Ranking minibinder variants against a pyridoxamine 5'-phosphate oxidase family protein

This site asks a binder to cover greasy side chains while satisfying the polar groups beside them. It lies on a bacterial pyridoxamine 5'-phosphate oxidase family protein, where phenylalanines, prolines and valines share a surface with an asparagine, exposed backbone and a cluster of positive charges. Every structure here, and every gain or loss in binding, is a computational estimate rather than a measurement.

Target sequence: MSAIETMKEVVKTHNLLHIATLDKGRPCLRGVVYAVGDAPNILYFATQKTSRKIAQIKNDPNVAIAIDHDCPAWEDLEKAKYIKGTGTATLIESDEEMKMAFGLLIKKFPFLANLPGDPSDSAGVKIVIKQALVTDNTISFAHTEELNF

Starting minibinder, 71 residues: GERVEVSVKRFTDADLAIFITAVFGFPAPNPAAEIERLRGKVEKITKEQLEKVEAGLRKAPFALRRMFSSD

Structure prediction before any mutation:
């Protein structure tokens, strides 16, 4: 299985990513739920417009991400496939892209379509991964390949 | 299939959104109106629909915490 095929599997089969943003050069880390877009390096999430992560990516779009495998047992480590990467995060401004991104998120989390409240309080974020390190322990322990986008 | 009664008396608005998703799908025609109609009532749903409600109630806090975080 090629590294790009492994990356496609990882981003499609996971719901949580951790994203590091910059606060005047200092890394800030949290988890977000996401949906994969039209390519394995395009990821979308939504969050409150007033959150620190929105202010931080507006000031500096450079981010790092990880989509990792939780291994509650040592025996599961041999099967772990995960990615980490760097790229950019930007606010979605196009109504068309916003509709598509929220549609992808609703497909994963259908109750979002029926939530009360004002959708204008939320922002959509597009992550574009520029470099990914793809690890696949099923090939060999810590087998890692670099992909560039 | 067989129907069961479910009280939604203690459901929050987010819980009611999960309920109408399991019963009506997504998007529902008018989610706000359905939430208001359902408030404080007992509804009959299928066992399959109840399983979807229970699964949603377990999963939704995970996603909501991430989406509505101030961080």
């Amino acid at each position: 299985m090629s590294a790009i095929e492994t990356m496609k599997e990882v981003v499609k089969t996971h719901n949580l990513l951790h994203i590091a943003t910059l606060d005047k050069g200092r890394p800030c880390l949290r988890g977000v739920v996401y949906a994969v877009g039209d390519a394995p390096n395009i990821l979308y999430f939504a969050t409150q417009k007033t959150s620190r992560k929105i202010a931080q990516i507006k000031n500096d779009p450079n981010v790092a991400i990880a989509i990792d495998h939780d291994c509650p047992a040592w025996e599961d480590l041999e099967k772990a496939k995960y990615i980490k990467g760097t790229g950019t995060a930007t606010l979605i401004e196009s109504d068309e892209e916003m509709k598509m991104a929220f549609g992808l998120l609703i497909k994963k989390f259908p109750f979002l379509a029926n939530l009360p409240g004002d959708p204008s309080d939320s922002a959509g974020v597009k992550i574009v991964i520029k470099q990914a390190l793809v690890t696949d322990n099923t090939i060999s322990f810590a087998h890692t390949e670099e992909l560039n986008f | 299939g067989e129907r069961v009664e479910v009280s939604v008396k203690r459901f929050t608005d987010a819980d009611l959104a999960i309920f109408i998703t399991a019963v009506f799908g997504f998007p529902a025609p008018n989610p706000a109106a359905e939430i208001e109609r359902l408030r404080g009532k007992v509804e009959k749903i299928t066992k399959e629909q109840l399983e979807k409600v229970e699964a949603g109630l377990r999963k939704a806090p995970f996603a909501l915490r991430r989406m509505f975080s101030s961080d």

The binder's first helix lies against target P110, F111 and N114 through P116, with support from the following loop and second helix. Its third helix spans target F109, F111 and the strand residues around V33, and its tail reaches target R30, R52 and K53. Each candidate is made from the best design so far, the incumbent, and compared with it. All mutations are in the binder.

Here's what I18→V does to this binder: it raises predicted affinity. In the first helix, valine touches target F111 just as isoleucine does, with one carbon fewer. Elsewhere, binder K59 gains contact with target F109, and binder R66 with target L16, so the smaller side chain may let the third helix settle differently. This candidate becomes the incumbent.

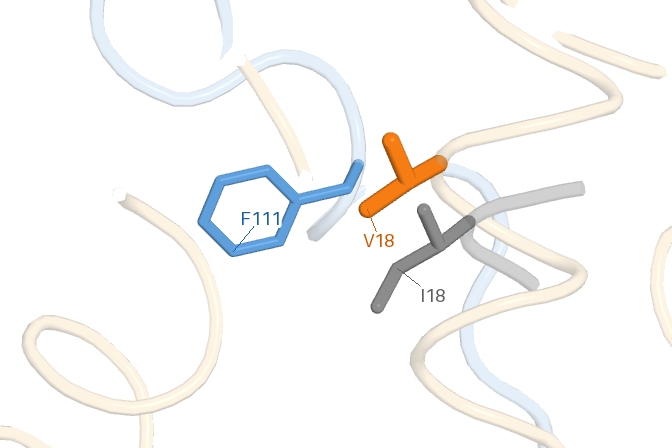
I18→V beside target F111, with the old side chain gray, the new one orange and the target's residues blue. The close-ups each come from a single predicted structure, whose polar contacts are dashed; the text counts only contacts that most of the models share.

The sequence containing F26→G + A33→E + K59→Q is predicted to bind far more loosely, and is set aside. In the incumbent, loop residue F26 covers target I106, P110 and A113, K59 in the third helix meets target F109, and A33 in the second helix has no steady target contact. The candidate cannot be placed reliably on the target, and this comparison cannot apportion the blame.

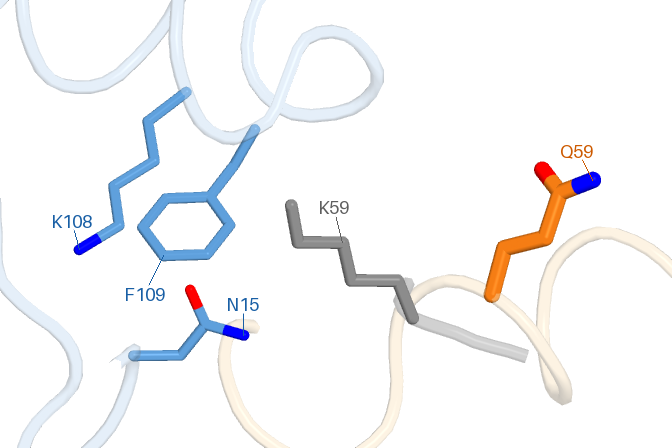
K59→Q near target N15, K108 and F109.

With A63→Y + R66→W, modelled binding weakens sharply, and no dependable pose emerges. On the incumbent's third helix, A63 nestles among target V33, F109 and F111, while R66 lies along target L16, V32 and V33. Two large aromatic side chains plausibly overfill this space, though either alone might be responsible.

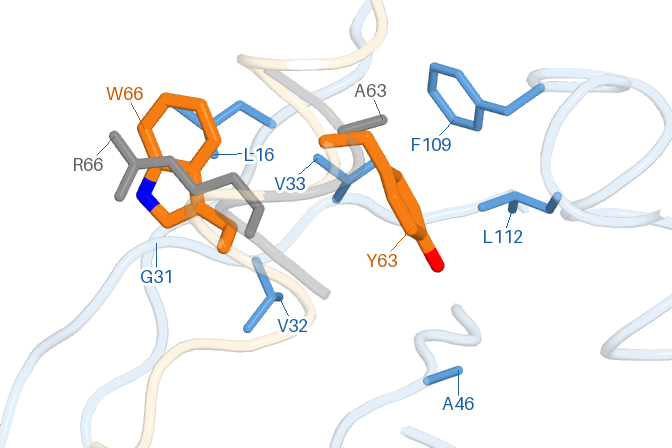
A63→Y + R66→W among target L16, V32, V33 and F109.

For I20→E, the computed binding verdict is strongly unfavorable. Isoleucine on the first helix rests against target N114, whereas the glutamate variant has no trustworthy placement. Target N114 also hydrogen bonds to the binder, and a charge beside those bonds may be costly to strip of water.

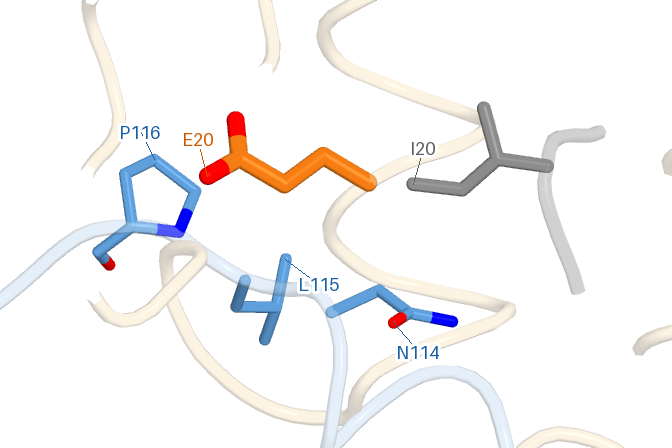
I20→E laid onto the incumbent's pose, near target N114, L115 and P116.

M67→H + S69→T is expected to make a far poorer binder than the incumbent. M67 in the third helix fits against target V33 and L112, and the backbone of tail residue S69 hydrogen bonds to target K53. Polar, rigid histidine may suit that greasy spot less well than flexible methionine, but the candidate's pose is uncertain and neither mutation is tested alone.

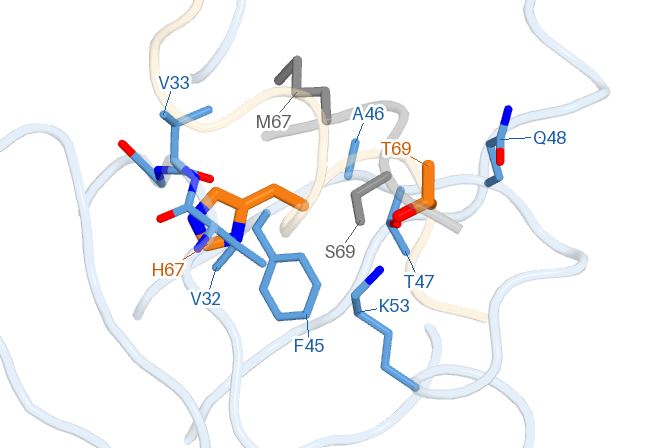
M67→H + S69→T overlaid on the incumbent's pose, with target V33, T47, Q48 and K53.

Here's what D13→P + S70→T + D71→F does: it greatly lowers predicted affinity and leaves the complex unresolved. In the incumbent, D13 grazes target P116, S70 shares a backbone hydrogen bond with target R52, and D71 forms salt bridges with target R30 and R52. Phenylalanine cannot replace that charge pairing, and proline may disturb the first helix, but the separate costs are unknown.

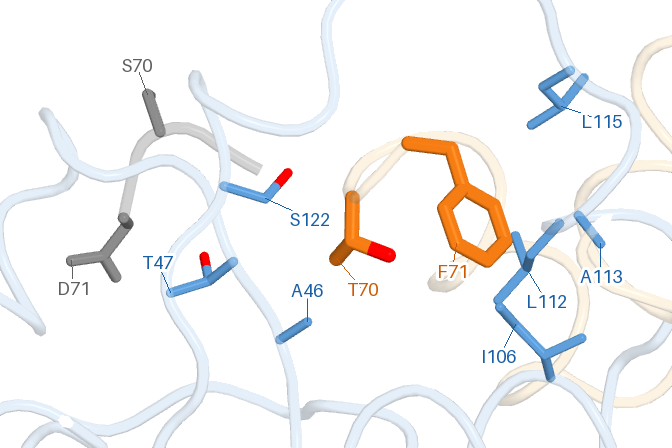
S70→T + D71→F laid onto the incumbent's pose, with target residues including A46, T47, L112 and S122.

The sequence containing F26→G alone is computed to bind much more loosely, without a convincing pose. Glycine removes the ring that covers target I106, P110 and A113, and it makes the loop more flexible. Either effect could explain why this incumbent does not tolerate it.

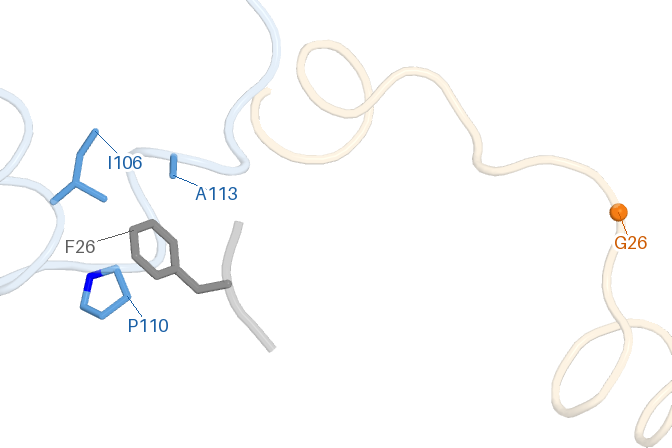
F26→G superimposed on the incumbent's pose, beside target I106, P110 and A113.

With A63→L, predicted binding falls steeply, and the binder's position becomes uncertain. Leucine is chemically suited to target V33, F109 and F111, but it reaches much farther than the alanine that touches them. The likely difficulty is room, since extra length could push the third helix away.

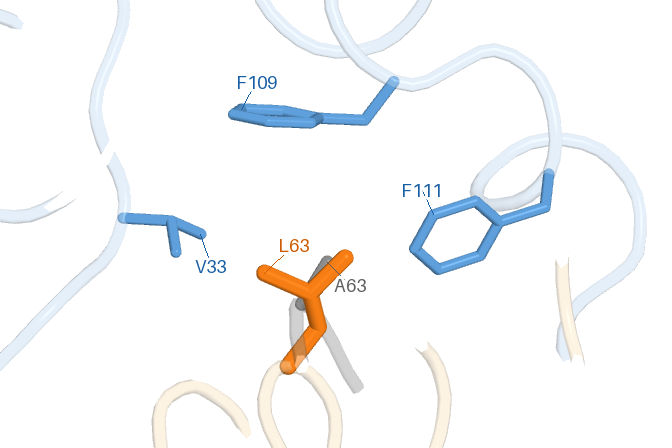
A63→L among target V33, F109 and F111.

For F26→W, the modelled verdict is heavily unfavorable. Tryptophan keeps an aromatic face available for target I106, P110 and A113, yet no reliable complex results. Aromatic character is evidently not enough, and the larger ring system may fit this loop poorly.

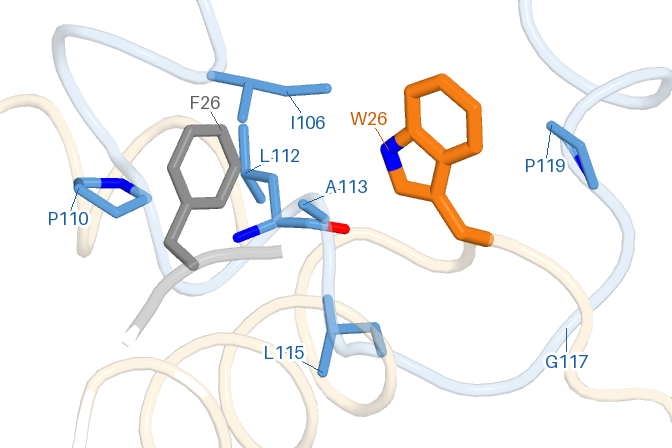
F26→W laid onto the incumbent's pose, near target I106, P110, A113 and P119.

K59→L + F62→V + M67→F is expected to make a poorer binder than the incumbent, though the loss is less severe. Along the third helix, L59 adds target F111 to its contact with F109. F67 keeps target L112, trades V33 for A46, and hydrogen bonds through its backbone to target T47 and Q48. Binder R66 also gains target G31. V62, however, loses the phenylalanine's hold on target L16 and V33. That loss may outweigh the gains, but no candidate isolates it.

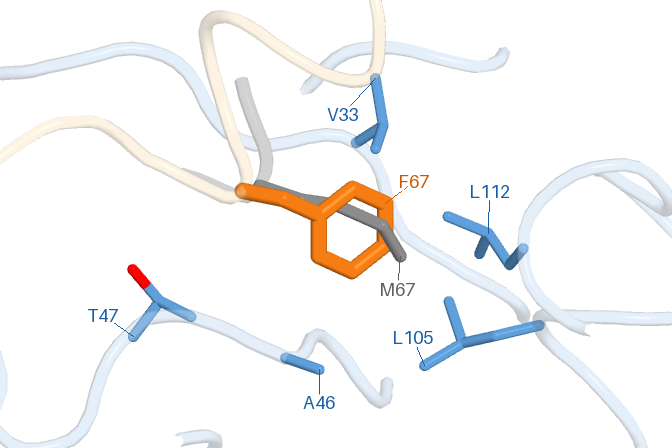
M67→F with target V33, A46, T47 and L112.

Here's what K59→E does to the binder: it sharply lowers computed affinity. Lysine lies against target F109, a contact its long hydrocarbon stem suits. Glutamate is shorter and would bring a negative charge toward the ring. That may be the penalty, although the candidate yields no credible pose to check.

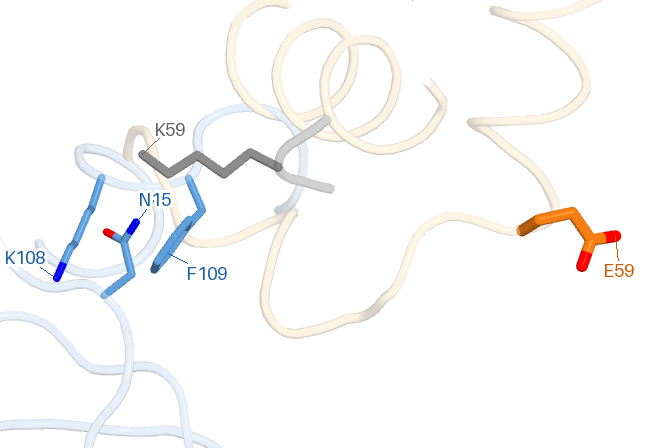
K59→E overlaid on the incumbent's pose, near target N15, K108 and F109.

The sequence containing I20→Y + F26→A is predicted to bind far more loosely, with no well-defined placement. Tyrosine adds bulk where binder I20 meets target N114, while alanine removes the ring lying over target I106, P110 and A113. Both positions have proved sensitive in this incumbent, so either could contribute.

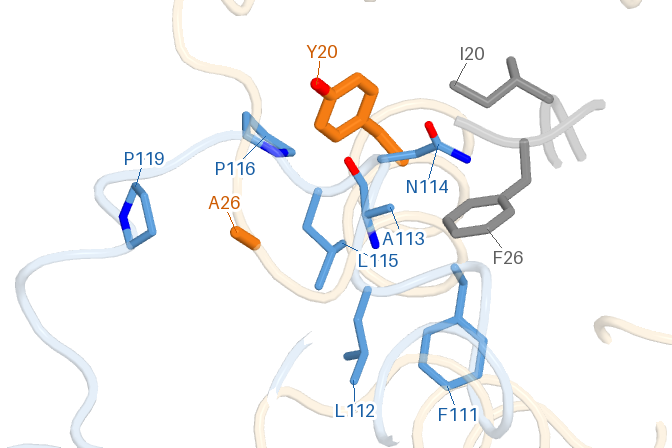
I20→Y + F26→A laid onto the incumbent's pose, with target F111, A113, N114 and P116.

With F68→N, predicted binding improves. At the end of the third helix, phenylalanine only brushes target Q48 and S122, and asparagine keeps a light touch on Q48. A small amide may suit these polar neighbors better than an underused greasy ring. The contacts do not clearly explain the gain, particularly as binder D71 loses its salt bridge to target R52. N68 joins V18 in the incumbent.

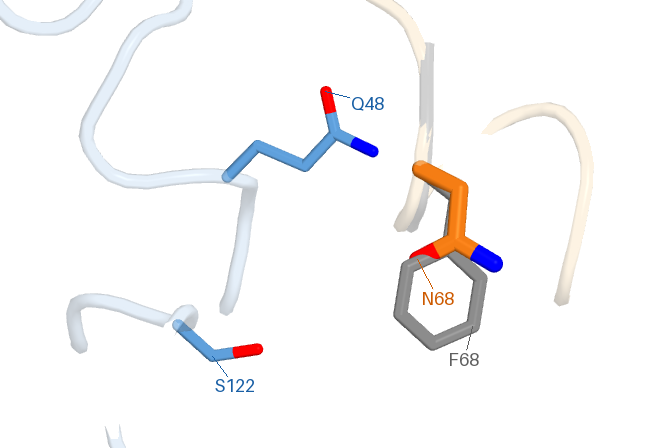
F68→N beside target Q48 and S122.

For P27→H + P31→L, the computed verdict is strongly unfavorable, and the bound arrangement is unclear. Binder P27 in the loop skims target N114, and binder P31 in the second helix presses against it. Because prolines restrict the backbone, replacing both may loosen the segment that wraps this asparagine.

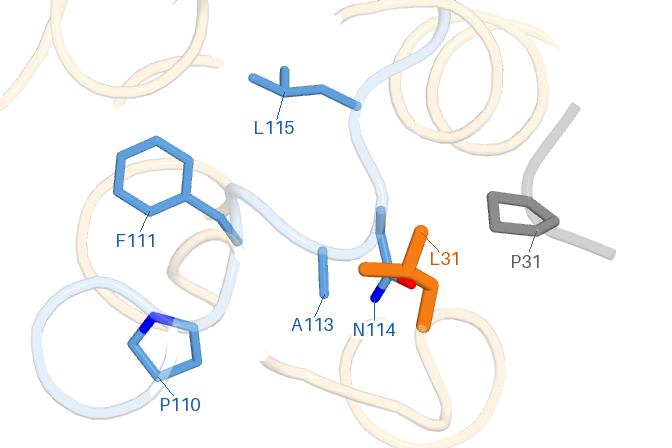
P31→L superimposed on the incumbent's pose, near target A113, N114 and L115.

K59→Q + A63→V + R66→L is expected to make a far better binder than the incumbent. Q59 stays against target F109 but gives up lysine's hydrogen bond to the backbone of target K108. V63 meets target F109 and F111 as alanine does, perhaps filling the space better without leucine's length. L66 lightly touches target L16, G31, V32, V33 and T47, removing a positive charge from a largely nonpolar patch. This comparison credits only the combination, and all three mutations are carried forward.

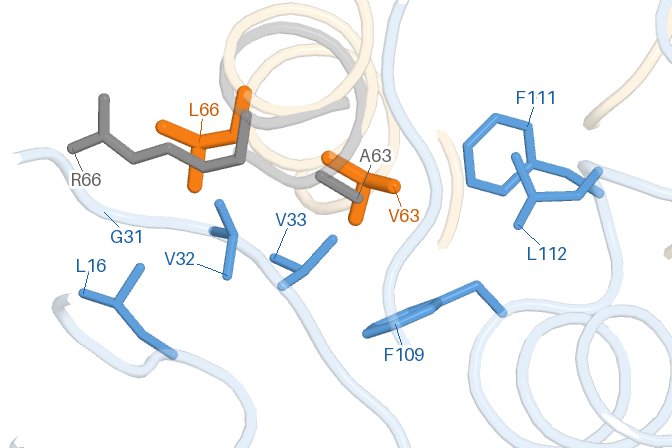
A63→V + R66→L among target L16, V32, V33, F109 and F111.

Here's what the reversal L66→R does: it greatly lowers predicted affinity. Arginine makes fuller contact with target L16, G31, V32 and V33 than leucine does, so the extent of contact cannot explain the result. The cost of burying a charge against nonpolar strands is a likelier cause. This single change shows that leucine matters in the present background, and L66 stays.

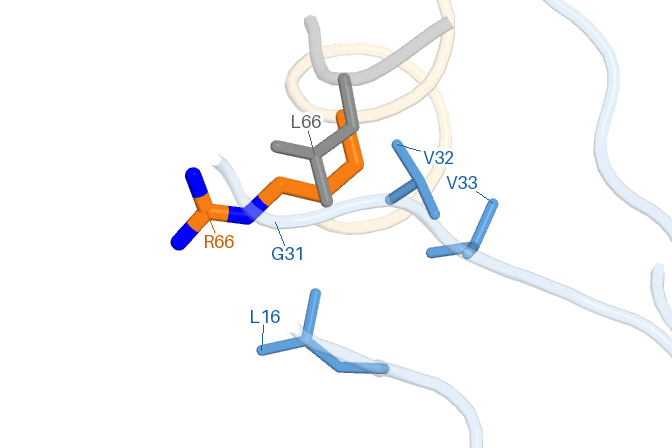
L66→R against target L16, G31, V32 and V33.

The sequence containing V8→L + F26→G is predicted to bind more tightly, and becomes the incumbent. Loop position 8 has no steady target contact with either side chain. G26 gives up target I106, P110 and A113 but forms a backbone hydrogen bond to target N114, while binder G25 loses its own. F26→G alone fares very badly in an earlier background, so context matters. The revised third helix may make the ring dispensable, or L8 may help indirectly.

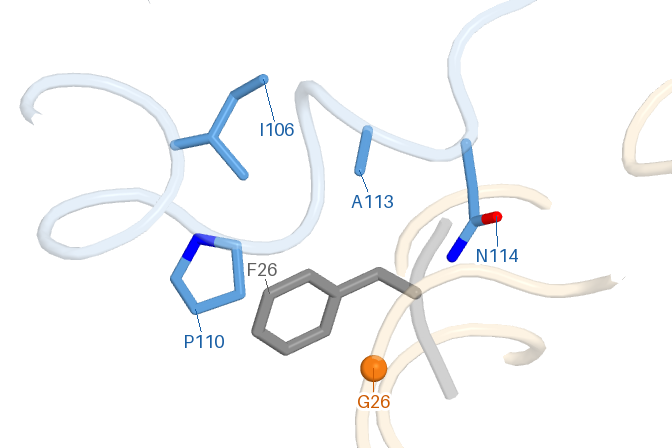
F26→G with target I106, P110, A113 and N114.

With D13→A + I20→R + D71→N, modelled binding weakens greatly, and no secure pose remains. In the incumbent, D13 contacts target P116, I20 rests on target N114, and D71 again pairs with both target R30 and R52. Neutralizing the tail and placing a charge beside target N114 could each hurt. The incumbent stands.

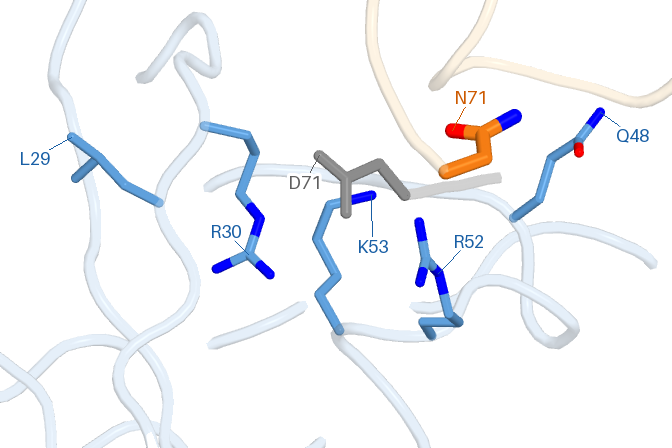
D71→N near target R30, Q48, R52 and K53.

The best design overall carries V8→L + I18→V + F26→G + K59→Q + A63→V + R66→L + F68→N. It is predicted to bind far better than the starting design, and its interface is modelled with confidence.

Final sequence: GERVEVSLKRFTDADLAVFITAVFGGPAPNPAAEIERLRGKVEKITKEQLEKVEAGLRQAPFVLRLMNSSD

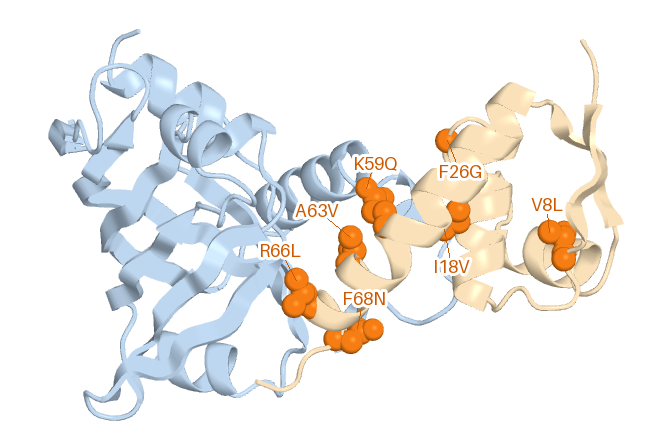
The final complex, with the target pale blue, the binder pale orange and side chains that differ from the start as orange spheres.

The predictions favor closely fitted nonpolar side chains over the target's greasy center: binder V18 on target F111, V63 among target V33, F109 and F111, and L66 along target G31 and V32. Binder F62 and M67 extend that cover, although they are changed only in combinations. Around target N114, the favored design keeps nonpolar I20, the hydrogen bond from T21, both nearby prolines and a loop backbone able to hydrogen bond. At the edges it has neutral amides at binder positions 59 and 68, and acidic D71 facing target R30 and R52.

The predictions disfavor glutamate at binder positions 20 and 59, leucine or probably anything larger at 63, and arginine in place of leucine at 66. At position 26 they disfavor tryptophan and accept glycine only alongside other changes, so a mutation there is best judged in the design that will carry it.